User: A phenylalanine flanked by acidic residues sits on a helix of the target, a DUF3806 domain-containing protein from Planctomycetia. What does a nanobody need to bind there?

Target: MMAKPTKLVRDDAYEEMGAAYQCILLDRLDGVLKEHGVDDPTAREEIGRGFLAAMGNFHDQGWFKAEADGARLYPLLGFSTEFLNTDTAPDAIGDVYVPSESFSFHEYAFGCADAYFSGDPAGRIETGGFAMDDDDEED

Starting nanobody: QLQLVESGGGLVQAGGSLRLSCTASGSANSMGWFRQGPGKEREFVAVINVKTGRTYYVDSVKGRFTISRDNAKNTLYLQMNSLKSEDTAVYYCAAFDYERFFKRYWGKGTRVTVSS

Advisor: The structures and effects described here are a model's predictions, not measurements, and real binding may differ. Numbering runs sequentially along each chain, without an antibody scheme. That phenylalanine, target F110, lies against binder F44 and V47. A helical turn away, target D114 forms hydrogen bonds with binder N49 and Y98. Each step modifies the template, meaning the best design so far.

User: Binder N49 hydrogen-bonds to target D114, while in CDR3, R100 has no steady partner and F102 rests on target A19. Does combining N49R, R100K and F102R weaken binding?

Advisor: Yes, it is predicted to, so the template stays. The variant has no reliable placement on the target. Losing a short hydrogen-bonding group or putting charge into a nonpolar spot could be responsible, but the substitutions cannot be separated.

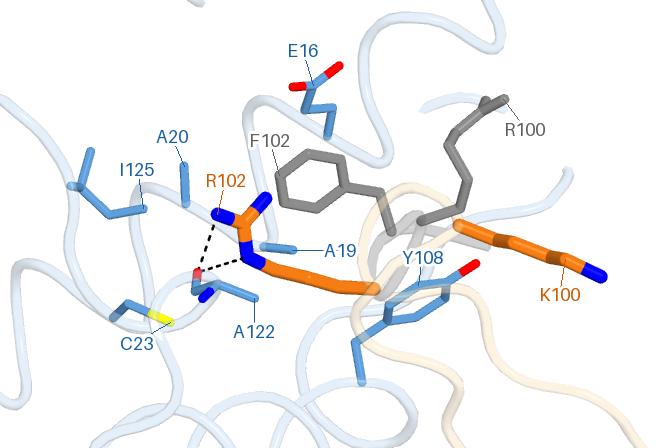
Binder F102R and R100K near target E16, A19 and Y108, with old side chains gray, new ones orange and target residues blue. In every panel, a dashed line is a polar contact in that particular model; the text follows the consensus of the predictions, so the two can differ.

User: Binder F101, also in CDR3, makes no consistent contact. Would F101I be a step backward?

Advisor: No, the prediction is more like standing still. Isoleucine touches target E16, apparently too peripheral a contact to matter, and the template keeps F101.

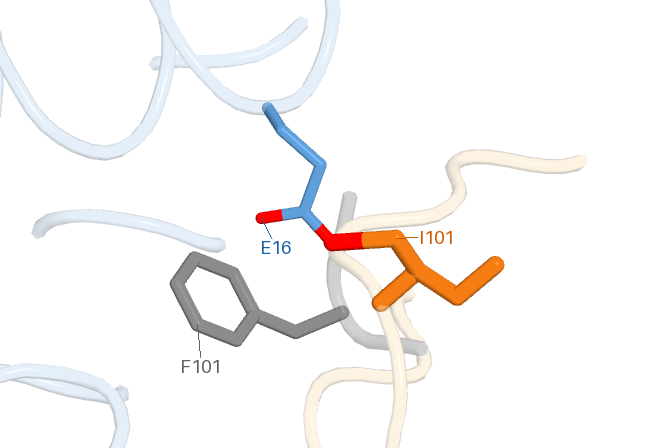
Binder F101I beside target E16, with the old binder laid onto the new pose.

User: S30, in the binder's CDR1, sits against target D114. How would S30K change engagement with the target?

Advisor: It greatly weakens predicted engagement and is dropped. No convincing arrangement of the complex emerges. Lysine beside aspartate sounds attractive, but a long side chain may not fit where serine does.

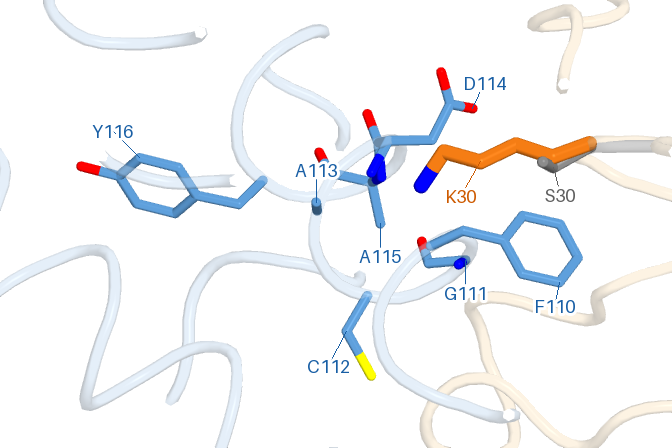
Binder S30K near target F110, D114 and A115, with the variant laid onto the earlier pose.

User: Binder F102 leans on target A19. Is F102N an upgrade?

Advisor: No, more of a sidegrade in the model, so F102 stays. Asparagine lies against target C112 instead, suggesting that this position can manage without an aromatic ring.

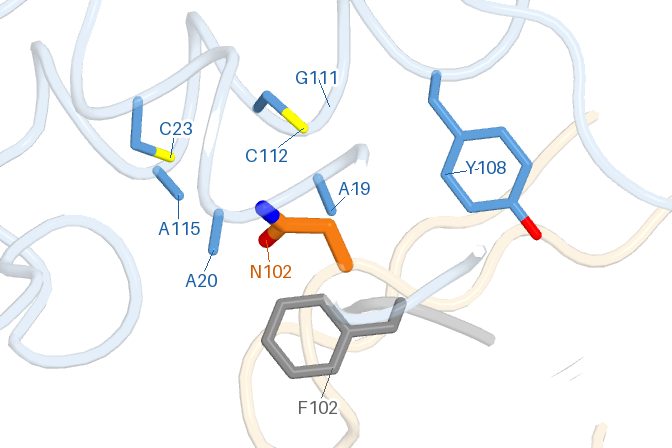
Binder F102N among target A19, C23, Y108 and C112.

User: Return to binder S30, next to target D114. Rate S30R as positive, negative or null for affinity.

Advisor: Negative, most likely, though the predicted loss is smaller than with lysine. The binder again cannot be placed with confidence, and serine stays. Both long, basic side chains do poorly, which suggests that crowding outweighs any attraction to the aspartate.

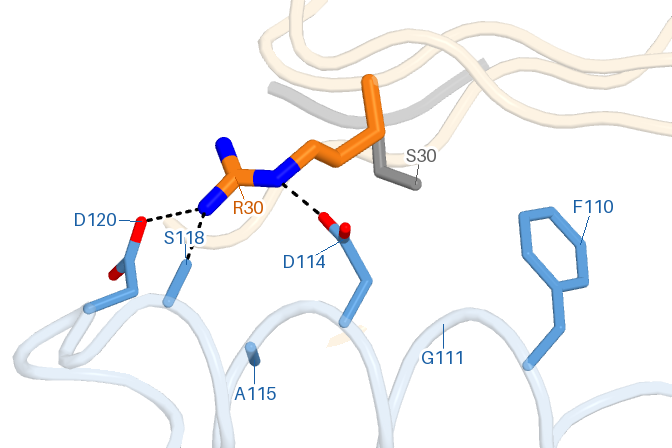
Binder S30R near target D114, S118 and D120.

User: V47, on the binder's framework face, contacts target F110. Does V47Q weaken binding?

Advisor: No, it strengthens predicted binding and joins the template. Glutamine still lies against target F110, hydrogen-bonds to that residue's backbone and to target R49, and touches target D114. Binder N49 also gains a hydrogen bond to target S118, although binder F34, E41 and R42 lose contacts. The longer side chain probably preserves the packing while its amide reaches polar partners that valine cannot use.

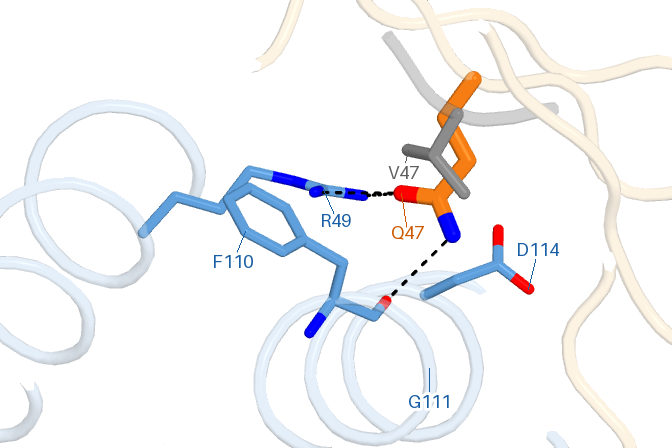
Binder V47Q with target R49, F110 and D114.

User: Binder Q47 now links target R49 and F110, while binder loop residues N29 and D97 have no steady partners. Would N29D, Q47V and D97N together be a step backward?

Advisor: Yes, predicted binding worsens sharply, and the template is unchanged. No dependable pose remains. Removing glutamine's hydrogen bonds plausibly contributes, though the loop substitutions might also alter loop shape or charge balance.

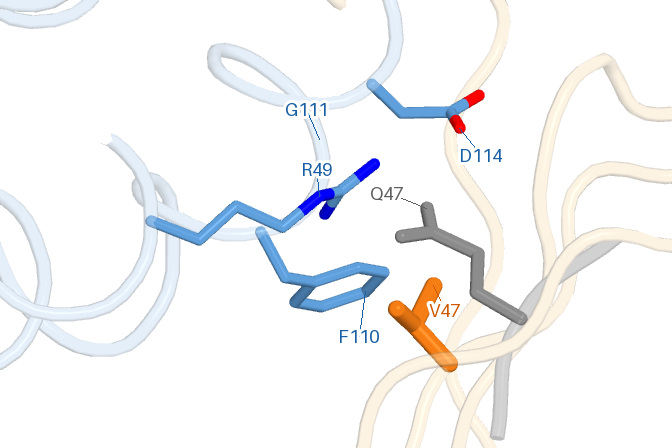
Binder Q47V with target R49, F110 and D114.

User: Binder N49 hydrogen-bonds to target D114 and S118, and R54 in CDR2 forms a salt bridge with target E45. Binder Y98 hydrogen-bonds to target D114 and the A115 backbone. How would N49Y, R54N and Y98I change engagement?

Advisor: They are expected to weaken it severely, and none is kept. The model finds no trustworthy placement. Stripping away the salt bridge and the established bonds to target D114 is a likely cause, but each substitution's share is unknown.

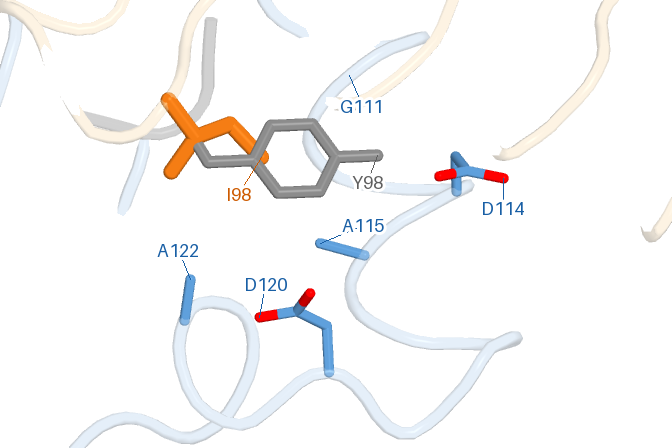
Binder Y98I near target D114, A115 and D120, with the variant laid onto the earlier pose.

User: Besides making those hydrogen bonds, binder Y98 spreads over target G111, A115, D120 and A122. Is Y98N alone an upgrade?

Advisor: No, a predicted downgrade, so tyrosine stays. Asparagine hydrogen-bonds to target D120 and still touches A122, but gives up target G111, D114 and A115. It seems too small to cover the helix surface as tyrosine does.

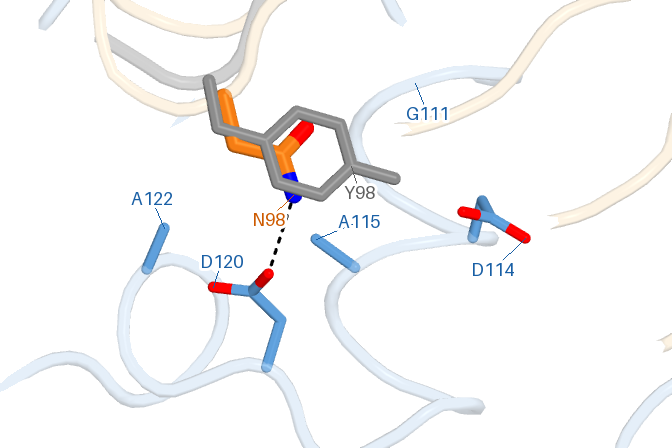
Binder Y98N with target G111, D114, A115, D120 and A122.

User: R104, late in the binder's CDR3, hydrogen-bonds to the backbone of target H106 and rests on target E107. Rate R104I as positive, negative or null for affinity.

Advisor: Positive, most likely, according to the prediction, and it enters the template. Isoleucine nestles against target E107 and Y108. Binder R42 regains a salt bridge with target E107, and binder W106 and E41 recover contacts, while a few are lost around target D114. A compact nonpolar side chain may let this edge of the interface settle better.

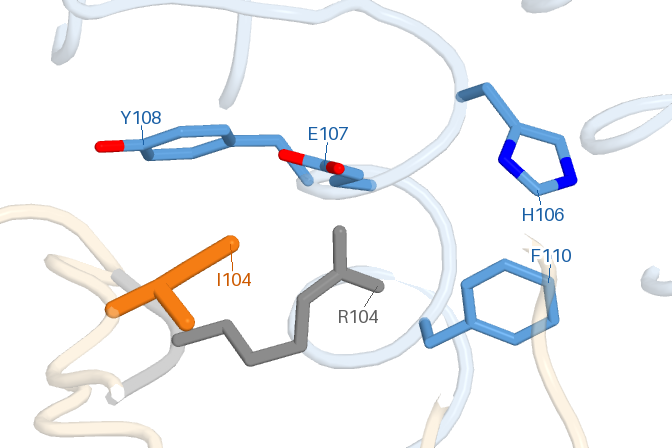
Binder R104I beside target H106, E107 and Y108.

User: Binder S30 now only grazes target D114, and binder Q47 bonds to target R49 and F110. Binder F102 fills a patch including target A19, C23, Y108 and C112. Does combining S30H, Q47R and F102I weaken binding?

Advisor: Yes, the predicted loss is large, and the template stands. The complex has no well-defined pose. Bulk at binder position 30 may again be unwelcome, and arginine at 47 could repel target R49, but neither effect is isolated.

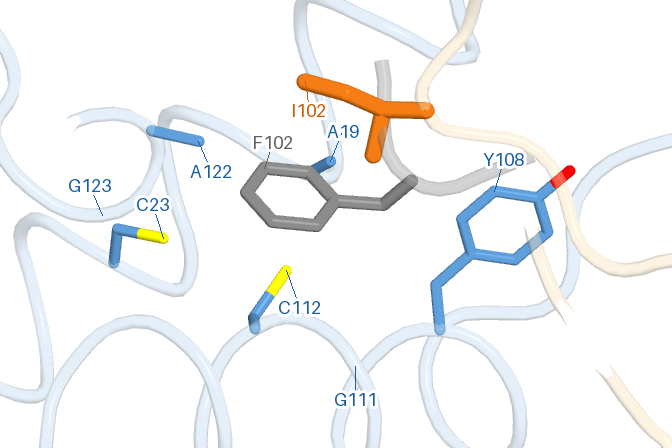
Binder F102I among target A19, C23, Y108 and C112, with the variant laid onto the earlier pose.

User: Binder Y56 rests on target R49, binder Y98 hydrogen-bonds to target D114, and binder F101 now touches target E16. Would Y56N, Y98F and F101Y be a step backward?

Advisor: Yes, modelled binding worsens, so they are set aside. Binder N56 and Y101 keep the same partners. F98 retains much of the packing but cannot hydrogen-bond to target D114, which bonds to binder S30 instead. The missing hydroxyl may matter, as may the smaller side chain at 56.

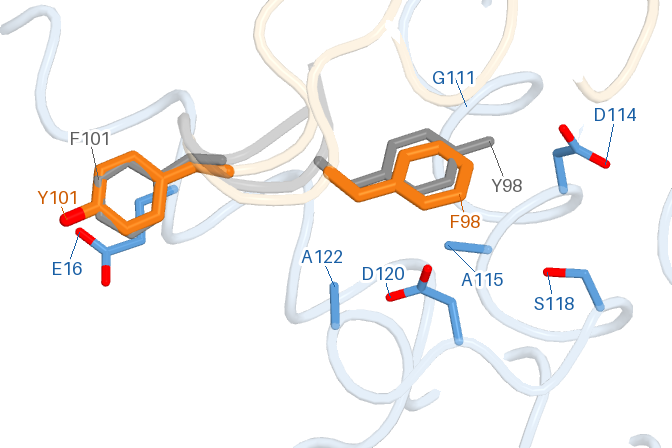
Binder Y98F and F101Y with target E16, D114, A115 and D120.

User: Binder Q47 holds target R49 and F110, binder Y98 bonds to target D114, and binder I104 meets target E107 and Y108. How would Q47V, Y98N and I104R change engagement?

Advisor: Computed engagement falls steeply, and the template is retained. No credible pose emerges. This step undoes both earlier gains and adds a substitution that is unfavorable alone, so the losses probably accumulate.

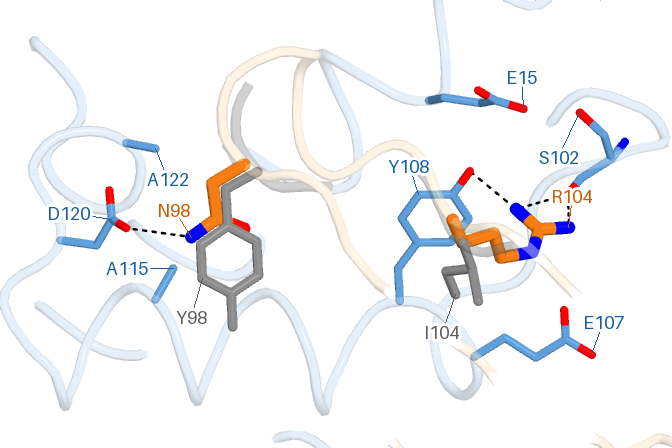
Binder Y98N and I104R near target E107, Y108, A115 and D120.

User: T52 in the binder's CDR2 has no steady contact. In CDR3, F96 lies on target F110 and G111, and F102 occupies the patch around target A19. Is the combination of T52D, F96Y and F102L an upgrade?

Advisor: Yes, a predicted upgrade, and it becomes the template. Binder Y96 keeps the ring's packing and adds a hydrogen bond to the backbone of target E107. Binder L102 covers a smaller area, at target A19, C112 and A122, while binder D52 finds no regular partner. The added hydrogen bond is an appealing explanation, but no substitution can take sole credit.

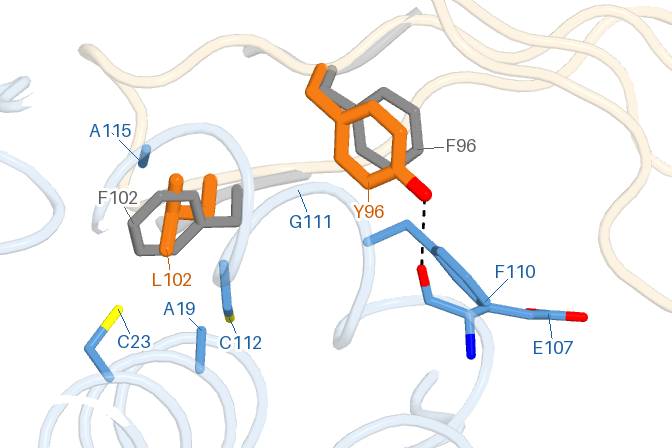
Binder F102L and F96Y with target A19, E107, F110 and C112.

User: Binder Q47 still hydrogen-bonds to target R49 and the F110 backbone. Rate Q47V alone as positive, negative or null for affinity.

Advisor: Negative, most likely, in the model, so glutamine stays. Valine merely brushes target R49, and those hydrogen bonds vanish. This isolated reversal supports the idea that glutamine's reach and amide are what help.

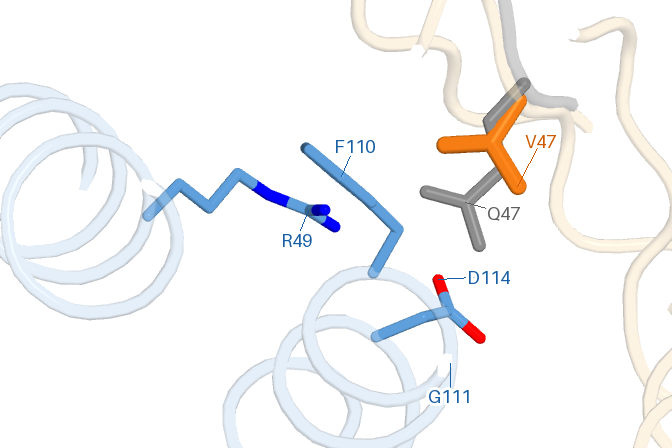
Binder Q47V beside target R49, F110 and G111.

User: Which design comes out best, and what does this target want from a binder?

Advisor: The best carries V47Q, T52D, F96Y, F102L and R104I. It is predicted to bind far better than the starting nanobody, with moderate confidence in the modelled interface.

Final nanobody: QLQLVESGGGLVQAGGSLRLSCTASGSANSMGWFRQGPGKEREFVAQINVKDGRTYYVDSVKGRFTISRDNAKNTLYLQMNSLKSEDTAVYYCAAYDYERFLKIYWGKGTRVTVSS

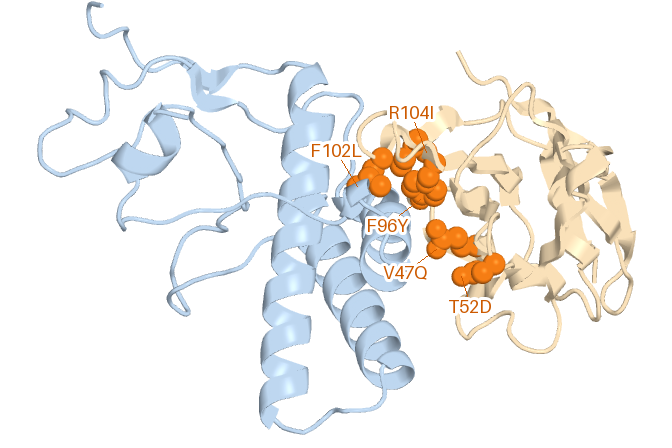
The whole final complex, with the target pale blue, the binder pale orange and side chains that differ from the start as orange spheres.

The predictions favor a binder that covers the helix around target F110 with side chains that both pack and hydrogen-bond. The clearest cases are glutamine at binder position 47 and tyrosine at 98, with Y96 fitting the same pattern and N49 also holding target D114. Binder position 104 does better with nonpolar isoleucine than arginine, while 101 and 102 tolerate some change. Around this core, binder R42, R54 and K103 form modelled salt bridges with target E107, E45 and E15 respectively, though none is tested alone.

The predictions disfavor long, basic side chains at binder position 30, valine at 47 and a small amide in place of Y98. A nearby acid on the target is not reason enough to add a positive charge, since the side chain probably also needs room to fit.